Side-chain replacements in a nanobody against N-acetylneuraminic acid phosphatase

The surface covered by this nanobody centered on a hydrophobic β-strand, flanked by helices and loops rich in charged residues. It belonged to N-acetylneuraminic acid phosphatase from a cartilaginous fish. All structures and binding outcomes described here were computed rather than measured.

Target sequence: MYIPISFKDRDSCKLLKYCLLYLYCYFPSHKTQVKDLLITQHGYEESAAHLVIEKFYMKLENGHPGSSMQRDIDKERALLFELAIQETNGTKPDKGLAAECYFLWKNTRLKHIHIPAEVKAMLRKLRQSYKLLLLTNGSSSVQREKIKVCQCEKYFDIIVVGGEQQEQKPASSIFQECFRLLEVKPDACVMIGDDLKTDIQGGVNAGVRATIWINNNNLKPDAHNAVPDHTVKTVLEVKDILERFN

Starting nanobody: EVQLVESGGGLVQPGGSLRLSCAASGFTFSDAYMSWVRQAPGKGLEWIGRISGSGKTYYNPSLKSLVTISRDNSKNTLYLQMNSLRAEDTATYYCAREVLISTGPKYEIYGNMDYWGQGTTVTVSS

A model of the two together, with the target as the first chain:
């Protein structure tokens, strides 16, 4: 069924896009590799390994009270793993395991973070006709390092880091901030993302013109998931969908 | 390709006024946040302010009484009006296209300027 999208004036179509930088840079996941290390080499239950990782990211986002001056960021971040491990197990501090987790996390993350050349080319071309906003969930420090390494400012007009806001996707408030920064109404925006629960649900709740789900793993949505207007397998197919919008 | 070309610089006496222009091409000007930055001889860059596509302005607090940023989207042109010029306003003035990186509910800009003009020199002297 054809659903026409009409833009109100000649100024341009203004689109809210979620770049899948996170997914294309994130295979294999650095979270997954640390979780596997904890389970396979240190005897963790899966729920405990997951909780260590969640606590680590919470501490990155909130900052540690003793980390007001960054003299040795590796030492400070390894401490966050140490605290996360201790809080999960209630055991004595384990600096060795914490360092092992941290450097695996760091090395995996740095090794795999990039925007593929064909995606860069697509983003530059789209930016000729669209205003591009990168909206990411996650902690300020983790996401800003990714943004810097990938040089995202070369490809996007506006960058919003969810962990720097009061609420993250799918909350309506972060989408309203994006619309204010873009200076557009929601019905002039297309939301593109790979996560049904945050990207697609958030776009639907915020009243965007259309949602595009990138389903690169052939996942099947359940009955509780938001229904995307379009589904593609890779971000490179987004251009074809956008061209169908009048 | 993005091009930004400043004009309107020159020699002006103390107390004088000057309006700088920046002609933009190669992008949708009306969608872009644009900014002015200056660099006095031997000094670092000093951000002057920014203007949204719709004309909402934001200023460096130390300069806000001295400058006015405006734009004409029909002419793809950014303006900087400066009044009551002093010797310390002697600088090269640049226009730039700004990528906003929003931080929290309090709007805080470490704006990255992804494209810069060549600059126009303003000299304030008797």
């Amino acid at each position: 069924m054809y659903i026409p999208i009409s833009f109100k004036d000649r100024d341009s179509c203004k689109l809210l896009k979620y770049c899948l930088l996170y997914l294309y840079c994130y295979f294999p996941s650095h979270k997954t590799q640390v979780k596997d290390l904890l389970i396979t080499q240190h005897g963790y239950e899966e729920s405990a390994a997951h909780l260590v990782i969640e606590k680590f990211y919470m501490k990155l986002e909130n900052g540690h009270p003793g980390s007001s001056m960054q003299r040795d960021i590796d030492k400070e971040r390894a401490l966050l793993f140490e605290l996360a491990i201790q809080e999960t197990n209630g055991t004595k501090p384990d600096k060795g395991l914490a360092a092992e987790c941290y450097f695996l996390w760091k090395n995996t993350r740095l090794k795999h973070i990039h925007i593929p050349a064909e995606v860069k080319a697509m983003l530059r071309k789209l930016r000729q006709s669209y205003k591009l906003l990168l909206l990411t969930n996650g902690s300020s420090s983790v996401q800003r390092e990714k943004i810097k390494v990938c040089q995202c400012e070369k490809y996007f007009d506006i960058i919003v880091v969810g962990g720097e806001q009061q609420e993250q996707k799918p909350a309506s408030s972060i989408f309203q901030e994006c619309f204010r920064l873009l200076e557009v109404k929601p019905d002039a925006c297309v939301m593109i993302g790979d996560d049904l629960k945050t990207d697609i649900q958030g776009g639907v709740n915020a009243g965007v013109r259309a949602t595009i789900w990138i389903n690169n793993n052939n996942l099947k949505p359940d009955a509780h998931n938001a229904v995307p207007d379009h589904t593609v397998k890779t971000v490179l197919e987004v251009k074809d969908i956008l061209e169908r919008f009048n | 390709e993005v091009q930004l070309v400043e004009s309107g610089g020159g020699l002006v006496q103390p107390g004088g006024s000057l309006r700088l222009s920046c002609a933009a091409s190669g992008f949708t000007f009306s969608d872009a946040y644009m900014s002015w930055v200056r660099q006095a001889p031997g000094k670092g860059l000093e951000w002057i302010g920014r203007i949204s596509g719709s004309g909402k302005t934001y200023y460096n607090p130390s300069l806000k009484s001295l400058v006015t940023i405006s734009r004409d989207n029909s002419k793809n042109t950014l303006y900087l009006q400066m009044n009551s010029l002093r010797a310390e306003d002697t600088a090269t003035y640049y226009c730039a296209r700004e990528v906003l990186i929003s931080t929290g509910p309090k709007y805080e800009i470490y704006g990255n300027m992804d494209y810069w003009g060549q600059g126009t020199t303003v000299t304030v002297s008797s």

Residues were numbered sequentially along each chain, without an antibody numbering scheme. In the starting model, the backbone of Leu100 and Ser102 in the binder's CDR3 loop paired with that of target Asp157 and Ile159. CDR1 reached target Lys131 and Leu181, while CDR2 hydrogen-bonded to target Glu183.

With tryptophan in place of Arg97 and arginine in place of Ser102, the binder was predicted to bind far less strongly than the start. Binder Arg97 had sat near the like charge of target Arg127, and Ser102 had paired with the strand. The variant could not be placed reliably on the target. Either bulky side chain may have disturbed CDR3, outweighing any relief of repulsion.

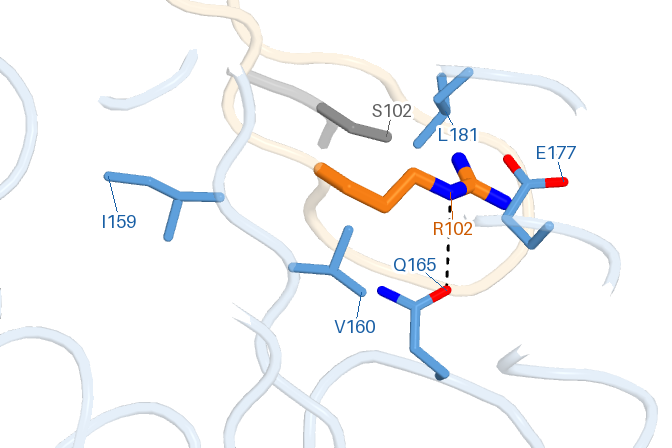
Arginine in place of binder Ser102 near target Ile159, Val160 and Leu181, with the old side chain gray, the new one orange and target residues blue. These views use one predicted model apiece and draw its polar contacts as dashes; the description keeps to bonds found in a majority of the models.

The predicted affinity of a variant with arginine in place of Thr103 and tyrosine in place of Asp114 sank far below that of the start. Binder Thr103 had only grazed target Arg144, Glu164 and Gln165, whereas Asp114 had formed a salt bridge with target Arg127. No dependable complex emerged, but losing that bridge and adding positive charge near target Arg144 were both plausible costs.

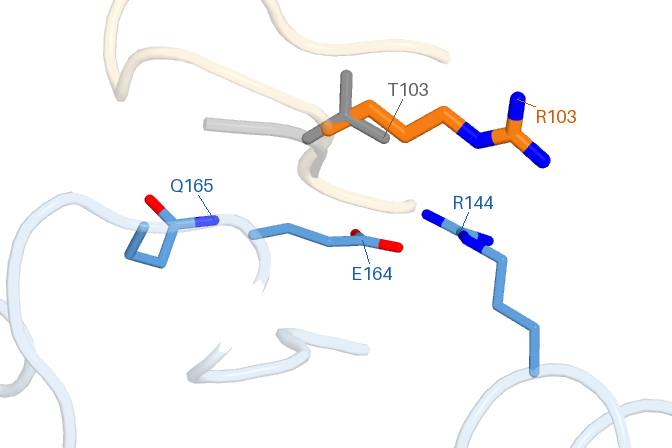
Arginine in place of binder Thr103, with target Arg144, Glu164 and Gln165.

Applied to the start, isoleucine in place of Asp31, phenylalanine in place of Tyr33 and proline in place of Tyr107 strongly disfavored modelled binding. Binder Asp31 had contacted target Lys131, and both tyrosines had contacted target Leu181. The new arrangement was too uncertain to interpret. Proline removes the aromatic ring and restricts the backbone, so it may have distorted CDR3.

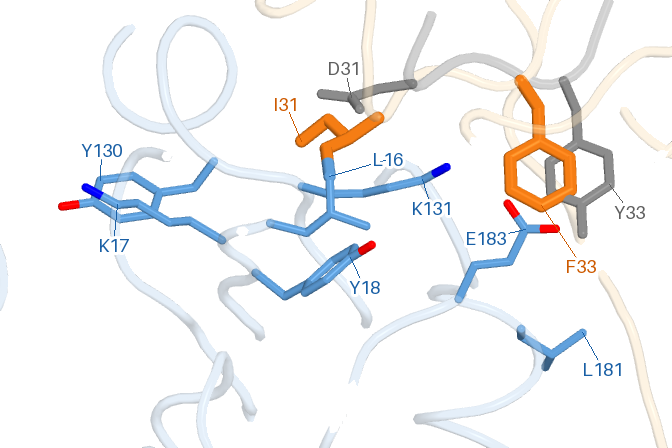
Isoleucine and phenylalanine in place of binder Asp31 and Tyr33, with target Tyr130, Lys131 and Leu181.

Introduced into the start, isoleucine in place of Asp31, phenylalanine in place of Tyr33 and valine in place of Ser102 improved the predicted affinity. Binder Ile31 lay against target Lys17, Tyr18, Tyr130 and Lys131, while Phe33 traded a hydrogen bond to target Leu181 for contact with Lys131 and Ile158. Binder Val102 kept the strand pairing and added nonpolar contact with target Val160 and Leu181. This became the best design so far. Its CDR1 replacements were shared with the preceding variant, so the difference between them lay at positions 102 and 107.

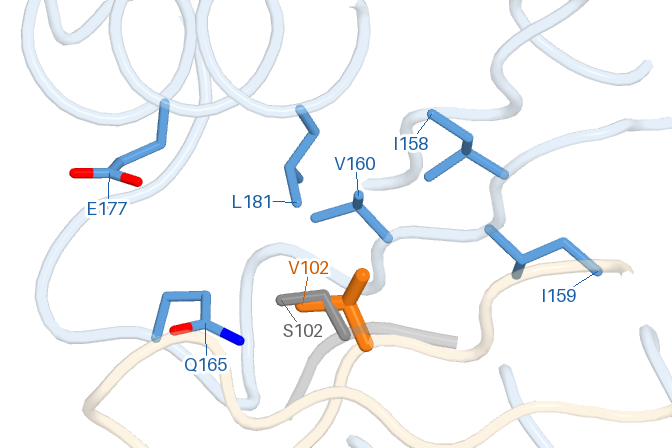
Valine in place of binder Ser102, with target Ile159, Val160 and Leu181.

The variant with aspartate in place of Ile31 and methionine in place of Tyr107 was dropped, being predicted to bind worse than the best design so far. Binder Asp31 retained only target Lys131 as a partner. Met107 still touched target Gln165 and Glu177 but lost Ile174 and the hydrogen bond to Gln165. A flexible chain may have covered this patch less well than a ring, although the replacements were not separated.

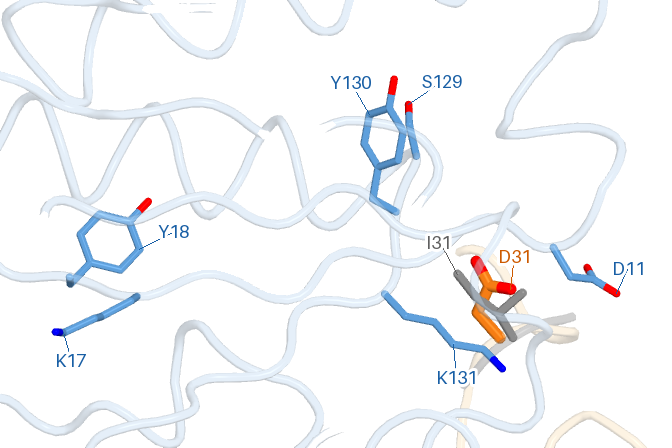
Aspartate in place of binder Ile31, with target Lys17, Tyr18, Tyr130 and Lys131.

Valine in place of both Leu100 and Thr103 appeared highly detrimental to computed binding. Binder Leu100 had rested on target Ile158 while its backbone bonded to Asp157 and Ile159, and Thr103 had made little contact. The variant found no convincing position on the target. A shorter side chain branching next to the backbone may have fitted poorly at position 100.

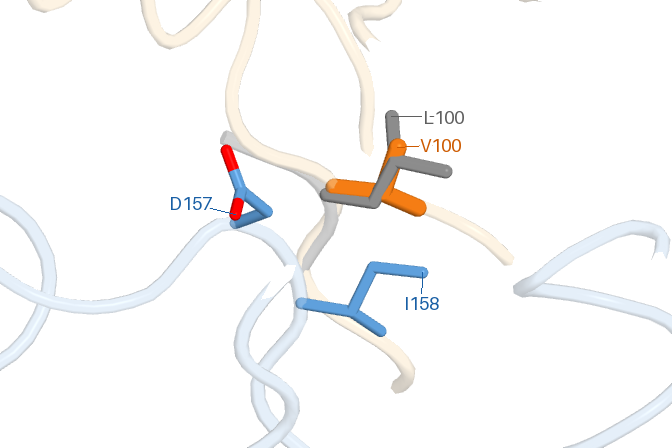
Valine in place of binder Leu100, with target Asp157 and Ile158.

With glutamine in place of Lys106 and phenylalanine in place of Tyr107, the binder was expected to bind about as strongly as the best design so far, which was retained. Either residue at binder position 106 only brushed target Gln165. Phe107 preserved the contacts with target Gln165, Ile174 and Glu177 and also reached Val160 and Leu181, suggesting that the tyrosine hydroxyl was dispensable.

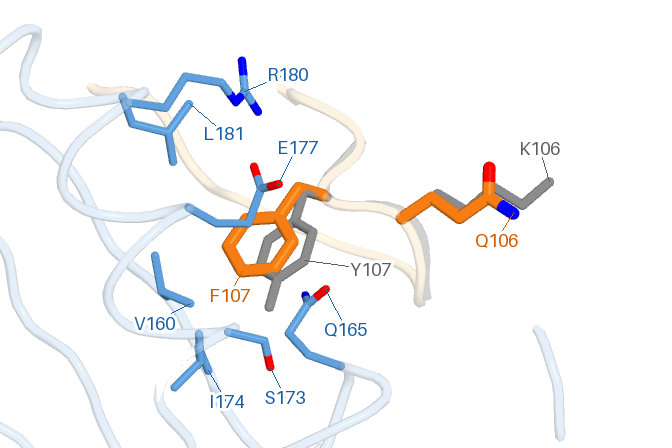
Glutamine and phenylalanine in place of binder Lys106 and Tyr107, with target Gln165, Ile174 and Glu177.

For isoleucine in place of Leu100 and proline in place of Ile101, predicted affinity fell far below that of the best design so far. Binder Leu100 had lain against target Ile158, and Ile101 against target Glu153 and Ile159. No trustworthy complex was obtained. Proline fits poorly within a β-strand and may have broken the pairing, while isoleucine, like valine, moved the branch at position 100 toward the backbone.

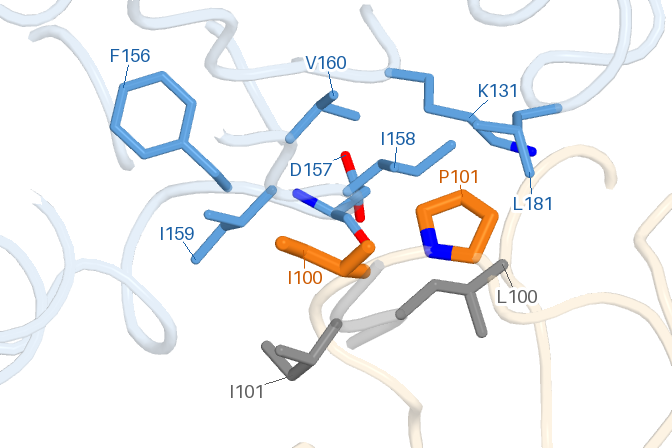
Isoleucine and proline in place of binder Leu100 and Ile101, laid onto the earlier design's pose beside target Asp157, Ile158 and Ile159.

Applied to the best design so far, aspartate in place of Ile31 and tyrosine in place of Phe33 favored predicted binding, and both were carried forward. Binder Asp31 touched only target Lys131, but Tyr33 regained its hydrogen bond to the backbone of target Leu181. That bond may have been worth more than the lost packing. The design now differed from the start only by Val102, which isolated that replacement as beneficial, probably because valine suits both a strand and hydrophobic neighbors.

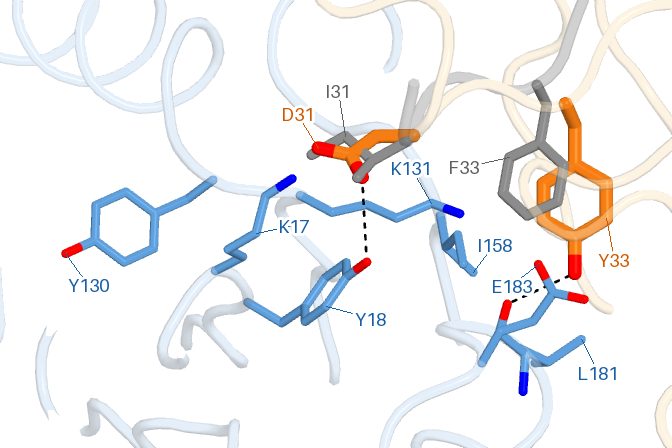
Aspartate and tyrosine in place of binder Ile31 and Phe33, with target Lys131, Ile158 and Leu181.

Introduced together, methionine in place of Asp31 and tyrosine in place of Thr103 left computed affinity about the same, and neither was kept. Binder Met31 spread across target Ser129, Tyr130 and Lys131, and Tyr103 leaned on target Arg144. The added contacts brought no net gain, for reasons the structure did not reveal.

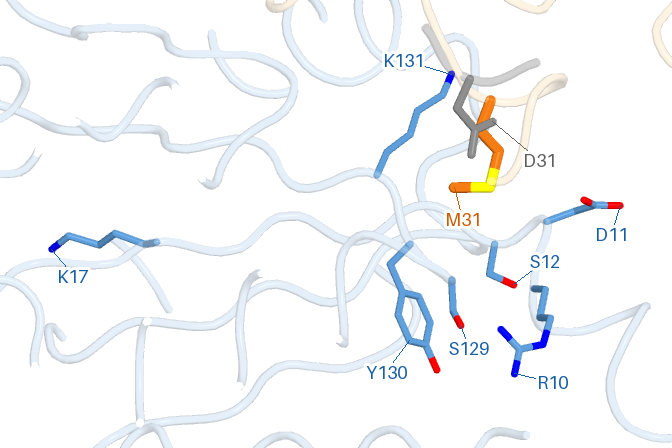
Methionine in place of binder Asp31, with target Ser129, Tyr130 and Lys131.

The variant with lysine in place of Ala32 and alanine in place of Asn112 was predicted to bind better and became the best design so far. Binder Ala32 had lacked a stable partner, whereas Lys32 formed a salt bridge with target Asp157, despite the nearby positive charge of Arg127. Binder Ala112 settled against target Glu153, which asparagine had hardly reached. Either replacement, or both, could have supplied the gain.

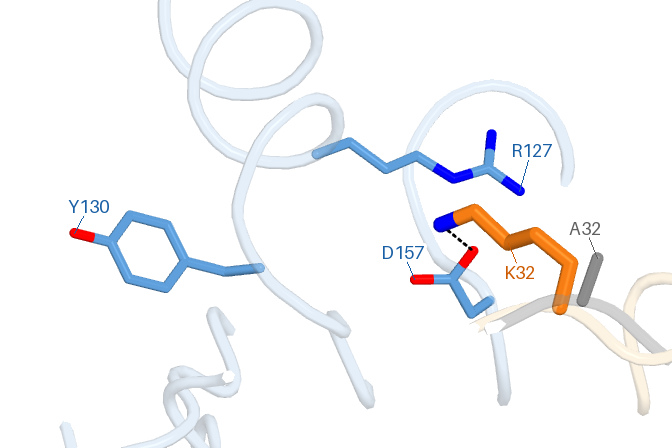
Lysine in place of binder Ala32, with target Arg127, Tyr130 and Asp157.

Lysine in place of Val99 with valine in place of Ile101 appeared severely detrimental to predicted binding. Binder Val99 had nestled against target Glu153 and Asp157, and Ile101 against target Ile159. The variant's placement was unresolved. Despite the acidic neighbors, there may have been too little room for lysine, and shortening residue 101 may have loosened its packing.

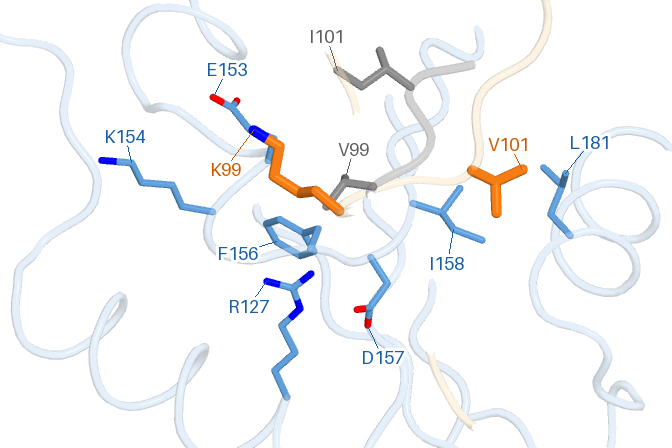
Lysine and valine in place of binder Val99 and Ile101, laid onto the earlier design's pose beside target Glu153, Asp157 and Ile158.

With arginine in place of Gly53, glutamine in place of Val99 and asparagine in place of Gly104, the binder was predicted to bind far less strongly. Through their backbones, binder Gly53 had bonded to target Glu183, and Gly104 to target Glu164 and Gln165. New contacts could not be assigned reliably. The loops may have needed conformations that glycine adopts easily, or position 99 a compact side chain.

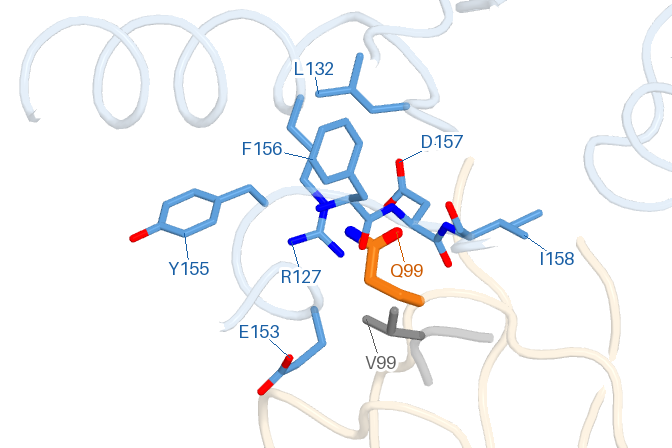
Glutamine in place of binder Val99, laid onto the earlier design's pose beside target Glu153, Phe156 and Asp157.

The modelled affinity of a variant with asparagine in place of both Gly53 and Pro105 sank far below that of the best design so far. Binder Asn53 kept the bond to target Glu183 and added one to Lys131, while Asn105 lost only glancing contacts with target Glu164 and Gln166. These changes did not explain the decline, which may have reflected altered loop shape or flexibility.

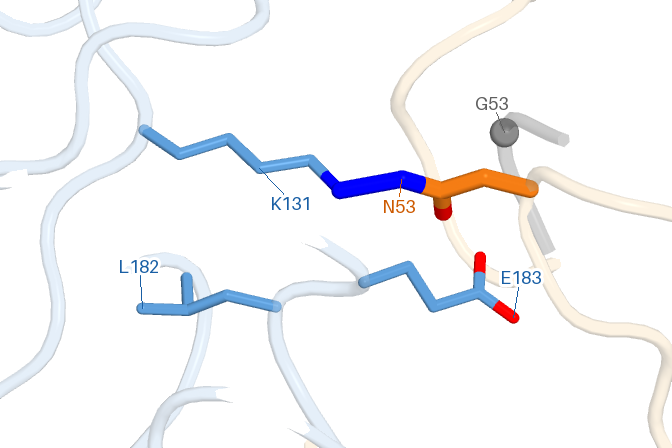
Asparagine in place of binder Gly53, with target Lys131, Leu182 and Glu183.

Applied together, glycine in place of Ser30 and valine in place of both Ile101 and Thr103 disfavored predicted binding. Binder position 30 had no lasting contact before or after, and Val103 gained contact with target Arg144. Binder Val101 scarcely reached target Ile159, making lost packing a plausible cause, though it was not tested alone.

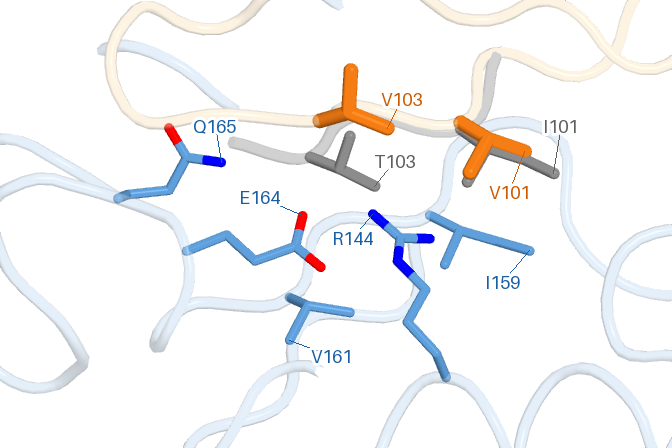
Valine in place of binder Ile101 and Thr103, with target Arg144, Ile159 and Val161.

The best design overall carried lysine in place of Ala32, valine in place of Ser102 and alanine in place of Asn112. Its interface was modelled with confidence, and it was predicted to bind far better than the start.

Final nanobody: EVQLVESGGGLVQPGGSLRLSCAASGFTFSDKYMSWVRQAPGKGLEWIGRISGSGKTYYNPSLKSLVTISRDNSKNTLYLQMNSLRAEDTATYYCAREVLIVTGPKYEIYGAMDYWGQGTTVTVSS

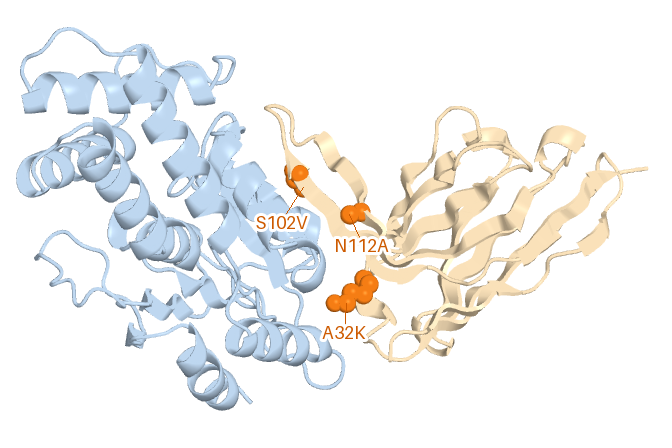
The whole final complex, with the target pale blue, the binder pale orange and side chains that differ from the start as orange spheres.

Against this target, the predictions favored a hydrophobic CDR3 stretch of Val99, Leu100, Ile101 and Val102, paired with the target backbone from Asp157 to Val161. Val102 had the clearest individual support. Around this core, the favored binder offered Tyr33 to the backbone of target Leu181, small CDR2 residues to target Glu183, an aromatic ring at 107 to target Gln165 and Glu177, and Asp114 to target Arg127. A positive side chain at binder position 32 and a small one at 112 were favored as a pair, whereas extra bulk at 31 and 103 brought no evident benefit. The replacements to avoid, each judged only in combination, were proline at 101 or 107, long polar side chains at 99 or 102, β-branching at 100, shortening at 101, and loss of the loop glycines or Pro105.